Editing a minibinder against a cyanobacterial nucleotidyltransferase

A leucine near the start of a helix stood out on the target, a nucleotidyltransferase from Cyanobacteriota. Side chains from a helix, a loop and the strands of a 90-residue minibinder converged on it.

Target sequence: MAATIQKLATAFPLPYEQLVDFCESWEVTELALFGSILRDDFGPESDIDFLVTFAPNSHRSLLDLVKMEQQLENLLCRKVDLITKKSIEQSHNWIRRQAILDTAQVIYAT

Starting binder: MKIVKLSMSPEEFLERVRRKYPPLSEEEKNLRFKNLEEVKKKHKDEFEKYKIEIVEYIEPIKDEDGNIEFLVVDKKGNFFLIYLTPKDLQ

A model of the two together, with the target as the first chain:
């Protein structure tokens, strides 16, 4: 397994080594940031938005996703919105889908 | 079919799920409860294996893959998630 880490200069500093541990424990293949953390309007009340990808044909229950979100919130001491790339690709809201997929910045990939 | 005992607060679980998924229409809820009743009949031995006597159906939930998850409570007050795939519904 050869992971690629891309550290971004964001207004909210991220604990990349702990994020790598998180990704390994859940068998994440790609983790990306999107939303206001990548923009100048990120503030004290902003959520940290993550886009997560798993291996093809892997299955995550809603309980798994909730646990992952809680773990990230505990790690970052900040509200987290964790969404899967699969759910966004299937979204009928094409404006939101385009905005997220076009702007997301990958920070972990295998 | 997968059955998982809920190890976190059902209120917190539902709060997080509802933030991601809008409420189901009445028609969608009725279909999901009907499907669960059919699954209970098909998989009677499995429900008996886990010693689950469902007293109340709390909420049916549709996940991002189209699978159906039900939050239920048993006679002892334990909460479970029952996870159904499209194959389980055939």
């Amino acid at each position: 397994m050869a992971a690629t880490i891309q550290k971004l200069a964001t207004a909210f500093p991220l604990p990349y080594e702990q994020l790598v541990d998180f990704c390994e424990s859940w068998e994440v293949t790609e983790l990306a940031l999107f939303g206001s953390i990548l923009r100048d309007d990120f503030g004290p009340e902003s959520d940290i938005d993550f886009l997560v990808t798993f291996a093809p044909n892997s299955h995550r229950s809603l309980l798994d996703l909730v646990k992952m979100e809680q773990q990230l919130e505990n790690l970052l001491c900040r509200k987290v919105d964790l969404i899967t790339k699969k759910s966004i690709e299937q979204s009928h809201n094409w404006i939101r889908r385009q905005a997220i997929l076009d702007t997301a910045q990958v920070i972990y990939a295998t | 079919m997968k059955i998982v005992k809920l190890s976190m607060s059902p209120e917190e679980f539902l709060e997080r799920v509802r933030r991601k998924y809008p409420p189901l229409s009445e028609e969608e809820k009725n279909l999901r409860f009907k499907n669960l009743e059919e699954v209970k009949k098909k998989h009677k031995d499995e429900f008996e294996k886990y010693k689950i006597e469902i007293v109340e159906y709390i909420e049916p939930i549709k996940d991002e893959d189209g699978n159906i998850e039900f939050l239920v409570v048993d006679k002892k007050g334990n909460f479970f998630l029952i996870y159904l795939t499209p194959k389980d519904l055939q």

That residue, Leu62, formed a hydrophobic patch with target Leu63 and Val66, bordered by Lys67, Glu69, Gln70 and Glu73. Each mutant was made from, and compared with, the best design so far, called the parent sequence. All structures and outcomes came from computation, not experiment.

(1) Following p.Arg16Leu, the target was predicted to be bound far worse than by the parent sequence. Arg16, in the binder's first helix, had lain against target Val66 and Gln70 and formed salt bridges with target Glu69 and Glu73. The mutant could not be placed reliably, but losing the charge was a likely cause.

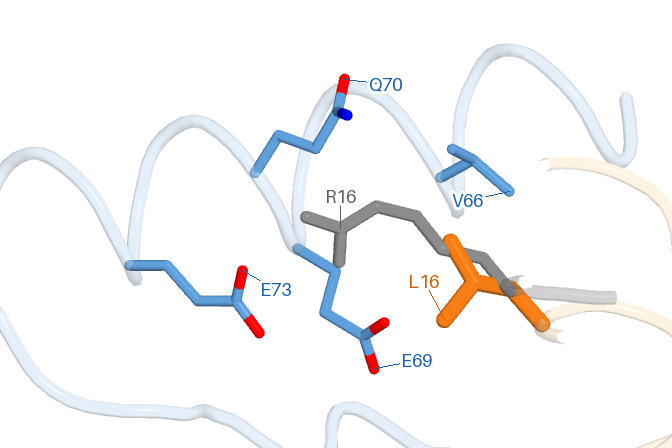
The p.Arg16Leu edit, with the old side chain gray, the new one orange, and target Val66, Glu69, Gln70 and Glu73 blue. Throughout, dashed lines are the polar contacts of just the one model drawn; the discussion ignores those that don't recur across predictions.

(2) Against the parent sequence, p.Arg19Gln gave weaker predicted binding. This arginine, a turn further along the helix, had also paired with target Glu69. No dependable model emerged, though neutral glutamine could not have kept that salt bridge.

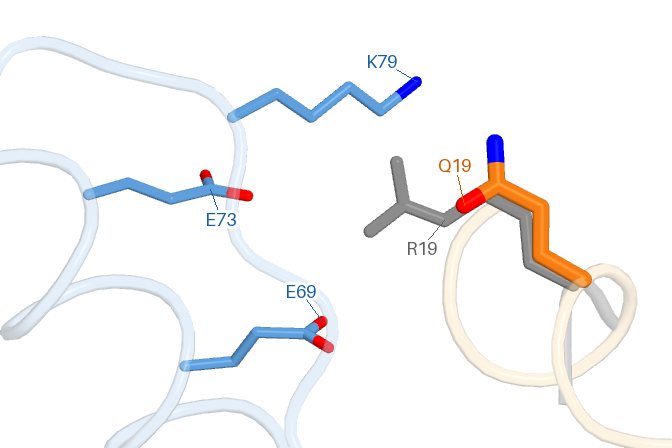
The p.Arg19Gln edit beside target Glu69, Glu73 and Lys79.

(3) According to the prediction, p.Phe13Met made the binder far worse at holding the target. The ring had reached from the first helix to target Leu62, Leu63 and Val66. The new arrangement was uncertain; flexible methionine probably covered this patch less well than a broad, rigid ring.

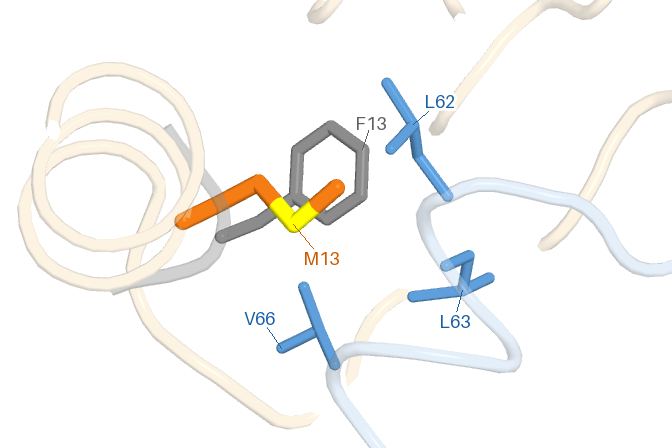
The p.Phe13Met edit with target Leu62, Leu63 and Val66.

(4) After p.Glu69His, the target was expected to be bound about as well as before, and the parent sequence was retained. The binder's own Glu69, in its third strand, had touched target Ser61 and Leu62 and hydrogen-bonded to the latter's backbone. Histidine kept the packing without the bond, while binder Glu64 gained contact with target Lys86.

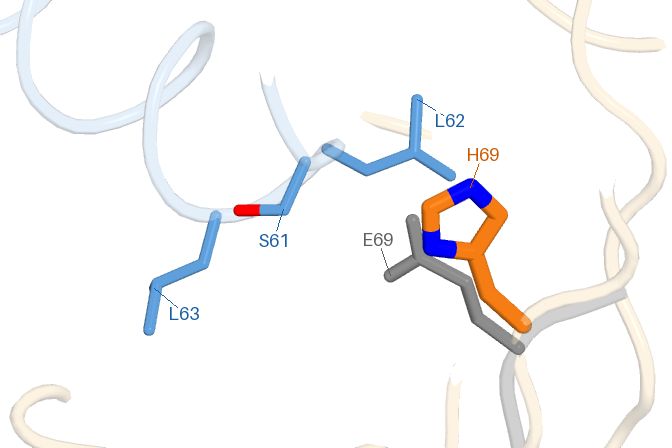
The p.Glu69His edit with target Ser61, Leu62 and Leu63.

(5) Compared with the parent sequence, p.Glu12Ala was computed to bind more weakly. Glu12, in the binder's first helix, had hydrogen-bonded to target Gln70. Alanine's inability to do so may explain the decline, although the mutant complex remained unresolved.

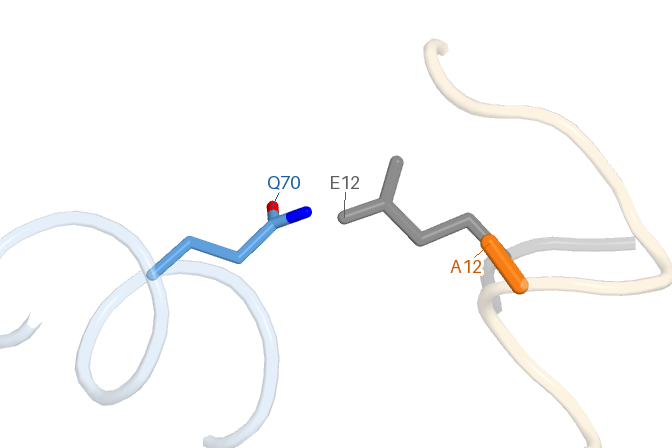
The p.Glu12Ala edit beside target Gln70.

(6) The prediction for p.Arg16Thr was a binder worse at holding the target. No trustworthy placement was found, but threonine, short, uncharged and poorly suited to helices, presumably could not replace arginine's reach to target Glu69 and Glu73.

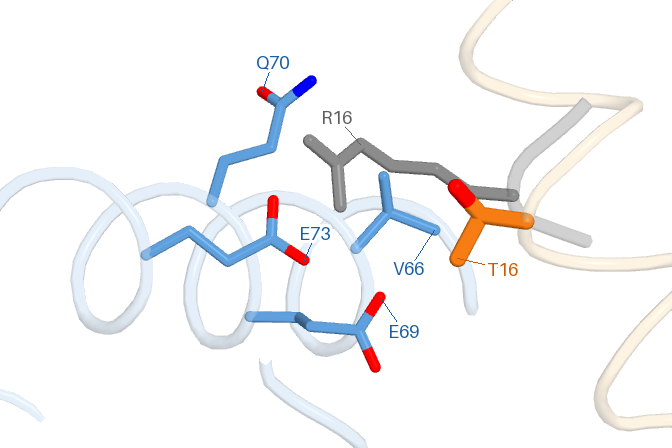
The p.Arg16Thr edit with target Val66, Glu69, Gln70 and Glu73.

(7) Following p.Val17Phe, modelled binding was far worse than with the parent sequence. Val17, in the binder's first helix, had rested against target Leu62. The much larger ring may have crowded that contact, though there was no reliable structure to confirm it.

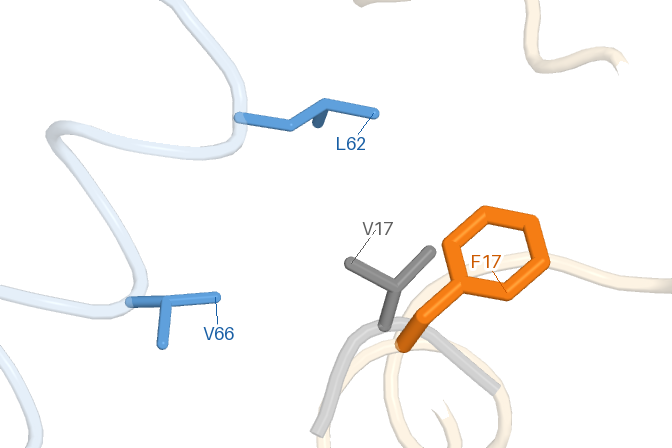
The p.Val17Phe edit with target Leu62 and Val66.

(8) Set against the parent sequence, p.Arg16Gln was predicted to bind far more weakly. Its geometry was uncertain. Glutamine offered length and hydrogen bonding without charge, strengthening the inference that target Glu69 and Glu73 favored a positive partner here.

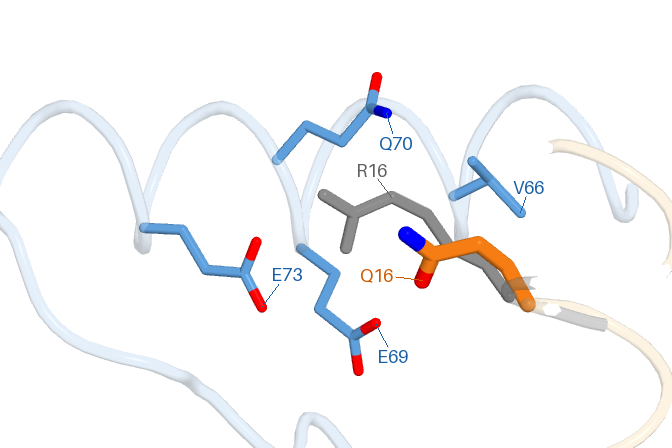
The p.Arg16Gln edit with target Val66, Glu69, Gln70 and Glu73.

(9) According to the prediction, p.Ser7Asp made the binder better at holding the target. This loop serine had only grazed target Lys67, whereas aspartate formed a salt bridge with it, probably securing the edge of the hydrophobic patch. The edit was carried forward.

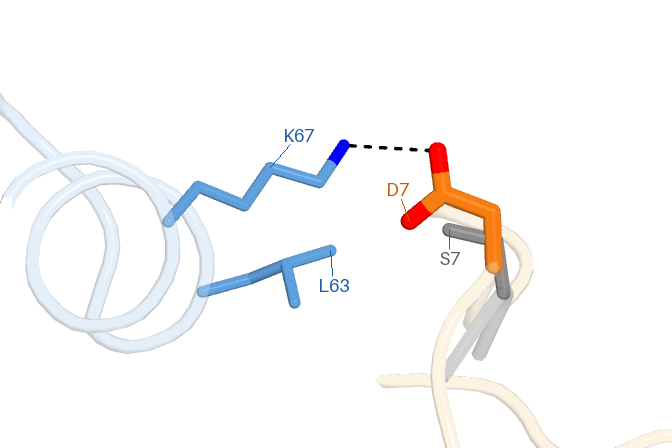
The p.Ser7Asp edit with target Leu63 and Lys67.

(10) Following p.Val4Ser, the target was expected to be bound worse than by the new parent sequence. Val4, in the binder's first strand, had brushed target Leu63, and serine made no lasting contact. So small a change did not clearly explain the result.

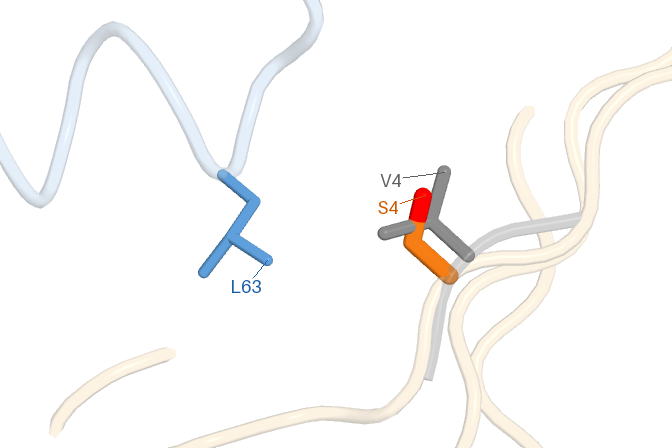
The p.Val4Ser edit beside target Leu63.

(11) Relative to the parent sequence, p.Glu69Val was roughly equivalent in predicted binding and was not kept. Valine stayed against target Leu62 but gave up the backbone hydrogen bond and the contact with target Ser61. A new salt bridge between binder Arg19 and target Glu73 may have compensated.

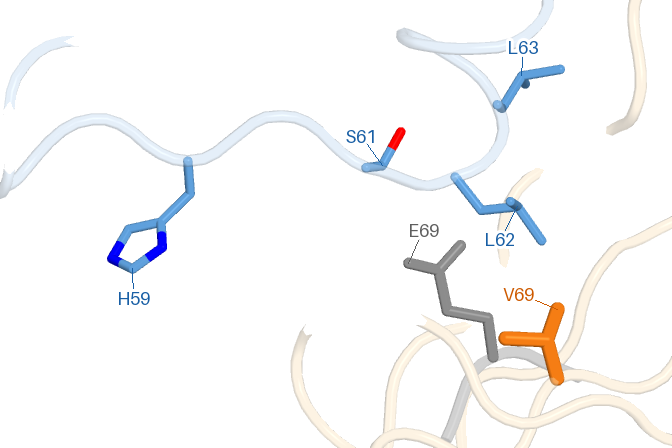
The p.Glu69Val edit with target His59, Ser61, Leu62 and Leu63.

(12) As modelled, p.Phe13Ile left the binder far worse at holding the target. The mutant had no well-defined placement. Like methionine, isoleucine was hydrophobic but lacked a ring, suggesting that the surface of target Leu62, Leu63 and Val66 preferred an aromatic shape.

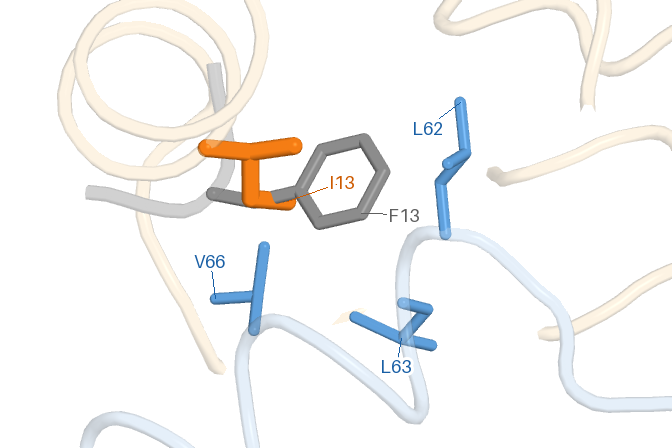
The p.Phe13Ile edit with target Leu62, Leu63 and Val66.

(13) After p.Arg16Tyr/p.Glu64Leu/p.Asn67Tyr/p.Tyr83Ser, the target was predicted to be bound worse than by the parent sequence. Binder Tyr16 lay against target Leu65, Val66 and Glu69 without arginine's salt bridges, and the loop residue Leu64 lacked glutamate's hydrogen bond to target Thr84. In the binder's strands, Tyr67 gained packing against target His59, while Ser83 lost tyrosine's hydrogen bond and close contact with it. Binder Val17 and Asp63 also left target Leu62, and binder Asp65 lost its salt bridge to target Lys86. No single edit could be blamed.

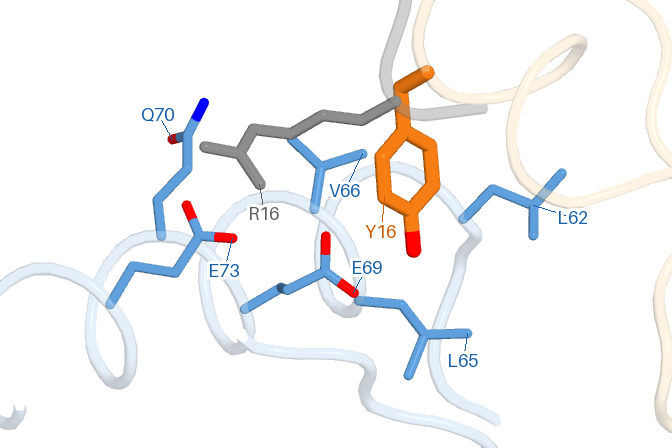
The p.Arg16Tyr edit with target Leu62, Leu65, Val66, Glu69, Gln70 and Glu73.

(14) Against the parent sequence, p.Glu69Leu gave weaker computed binding. Leucine scarcely met target Leu62, which also lost contact with binder Phe13, Ile61 and Asp63. Since histidine and valine had shed the backbone hydrogen bond without penalty, disturbed packing was the likelier cause.

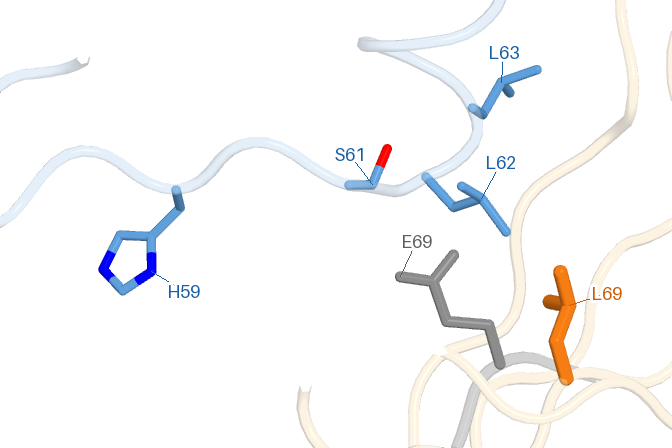
The p.Glu69Leu edit with target His59, Ser61, Leu62 and Leu63.

(15) According to the prediction, p.Met8Gln made the binder far worse at holding the target. This loop methionine had covered target Leu63 and Val66, whereas glutamine hydrogen-bonded to target Gln70. Binder Leu6 also left target Leu63, and binder Asp7 lost its salt bridge to target Lys67, suggesting that the nonpolar side chain had anchored the whole loop.

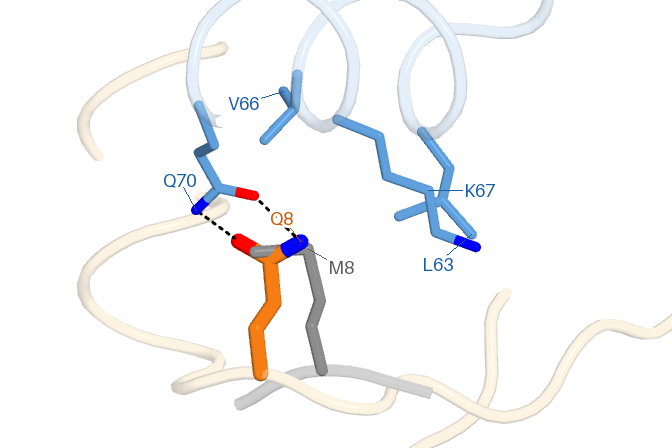
The p.Met8Gln edit with target Leu63, Val66, Lys67 and Gln70.

(16) Following p.Val4Ser/p.Phe13Tyr/p.Glu69Asn/p.Leu81Val, the target was predicted to be bound better than by the parent sequence, and all four edits were carried forward. Binder Tyr13 kept a ring on target Leu63 and Val66, though no longer on Leu62. Binder Asn69 left target Ser61 but retained the packing and backbone hydrogen bond at Leu62. Val81, in the binder's fourth strand, still met target Leu63, which binder Ser4 only skimmed. Elsewhere, binder Lys2 gained a salt bridge to target Asp64, binder Asp65 and Tyr83 settled against target Lys86 and Ser61 respectively, and binder Glu64 lost its packing against target Thr84. The gain belonged to the combination, as p.Val4Ser alone had been unfavorable.

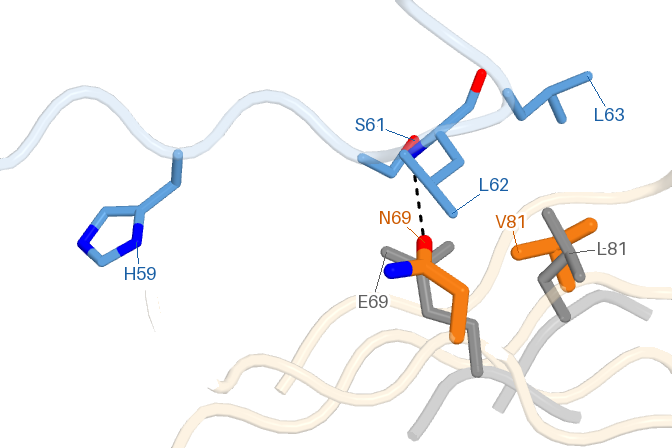
The p.Glu69Asn/p.Leu81Val edits with target His59, Ser61, Leu62 and Leu63.

(17) Compared with that parent sequence, p.Val73Gln gave stronger predicted binding and was kept. Neither side chain at this position in the binder's third strand touched the target consistently, so the contacts did not explain the gain.

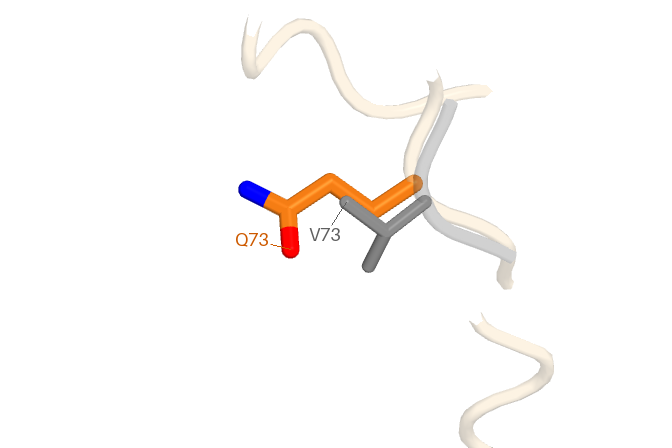
The p.Val73Gln edit, with no target residue near enough to be drawn.

The best design overall was mutant 17, carrying p.Val4Ser/p.Ser7Asp/p.Phe13Tyr/p.Glu69Asn/p.Val73Gln/p.Leu81Val. It was predicted to bind far better than the starting binder, through a confidently modelled interface.

Final binder: MKISKLDMSPEEYLERVRRKYPPLSEEEKNLRFKNLEEVKKKHKDEFEKYKIEIVEYIEPIKDEDGNINFLVQDKKGNFFVIYLTPKDLQ

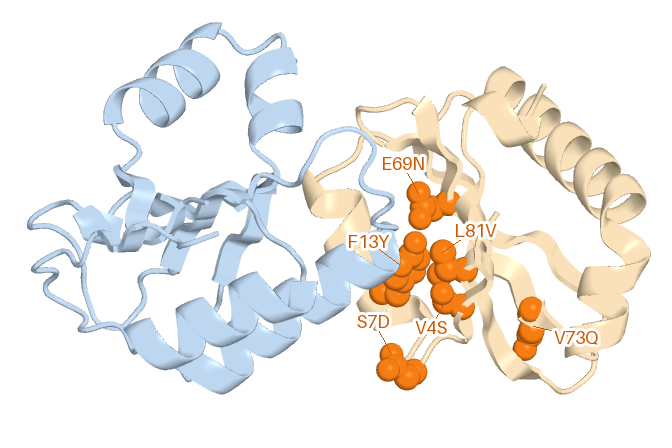
The whole final complex, with the target pale blue, the binder pale orange and side chains that differ from the start as orange spheres.

The predictions favored a closely fitted hydrophobic cover over target Leu62, Leu63 and Val66. On the binder, this meant nonpolar Met8, an aromatic ring at position 13 and compact Val17, accompanied by Leu6, Tyr21, Ile61 and Val81. Around that center they favored complementary polar partners: binder Arg16 and Arg19 for the target's Glu69 and Glu73, binder Asp7 for target Lys67, and binder Glu12 for target Gln70. Binder Lys2, Lys20 and Asp65 supplied further salt bridges but were never varied. Binder position 69 accepted glutamate, histidine, valine or, in combination, asparagine. The changes to avoid were leucine at that position, alanine at 12, loss of positive charge at 16 or 19, a nonaromatic side chain at 13, a bulky ring at 17 and polar glutamine at 8.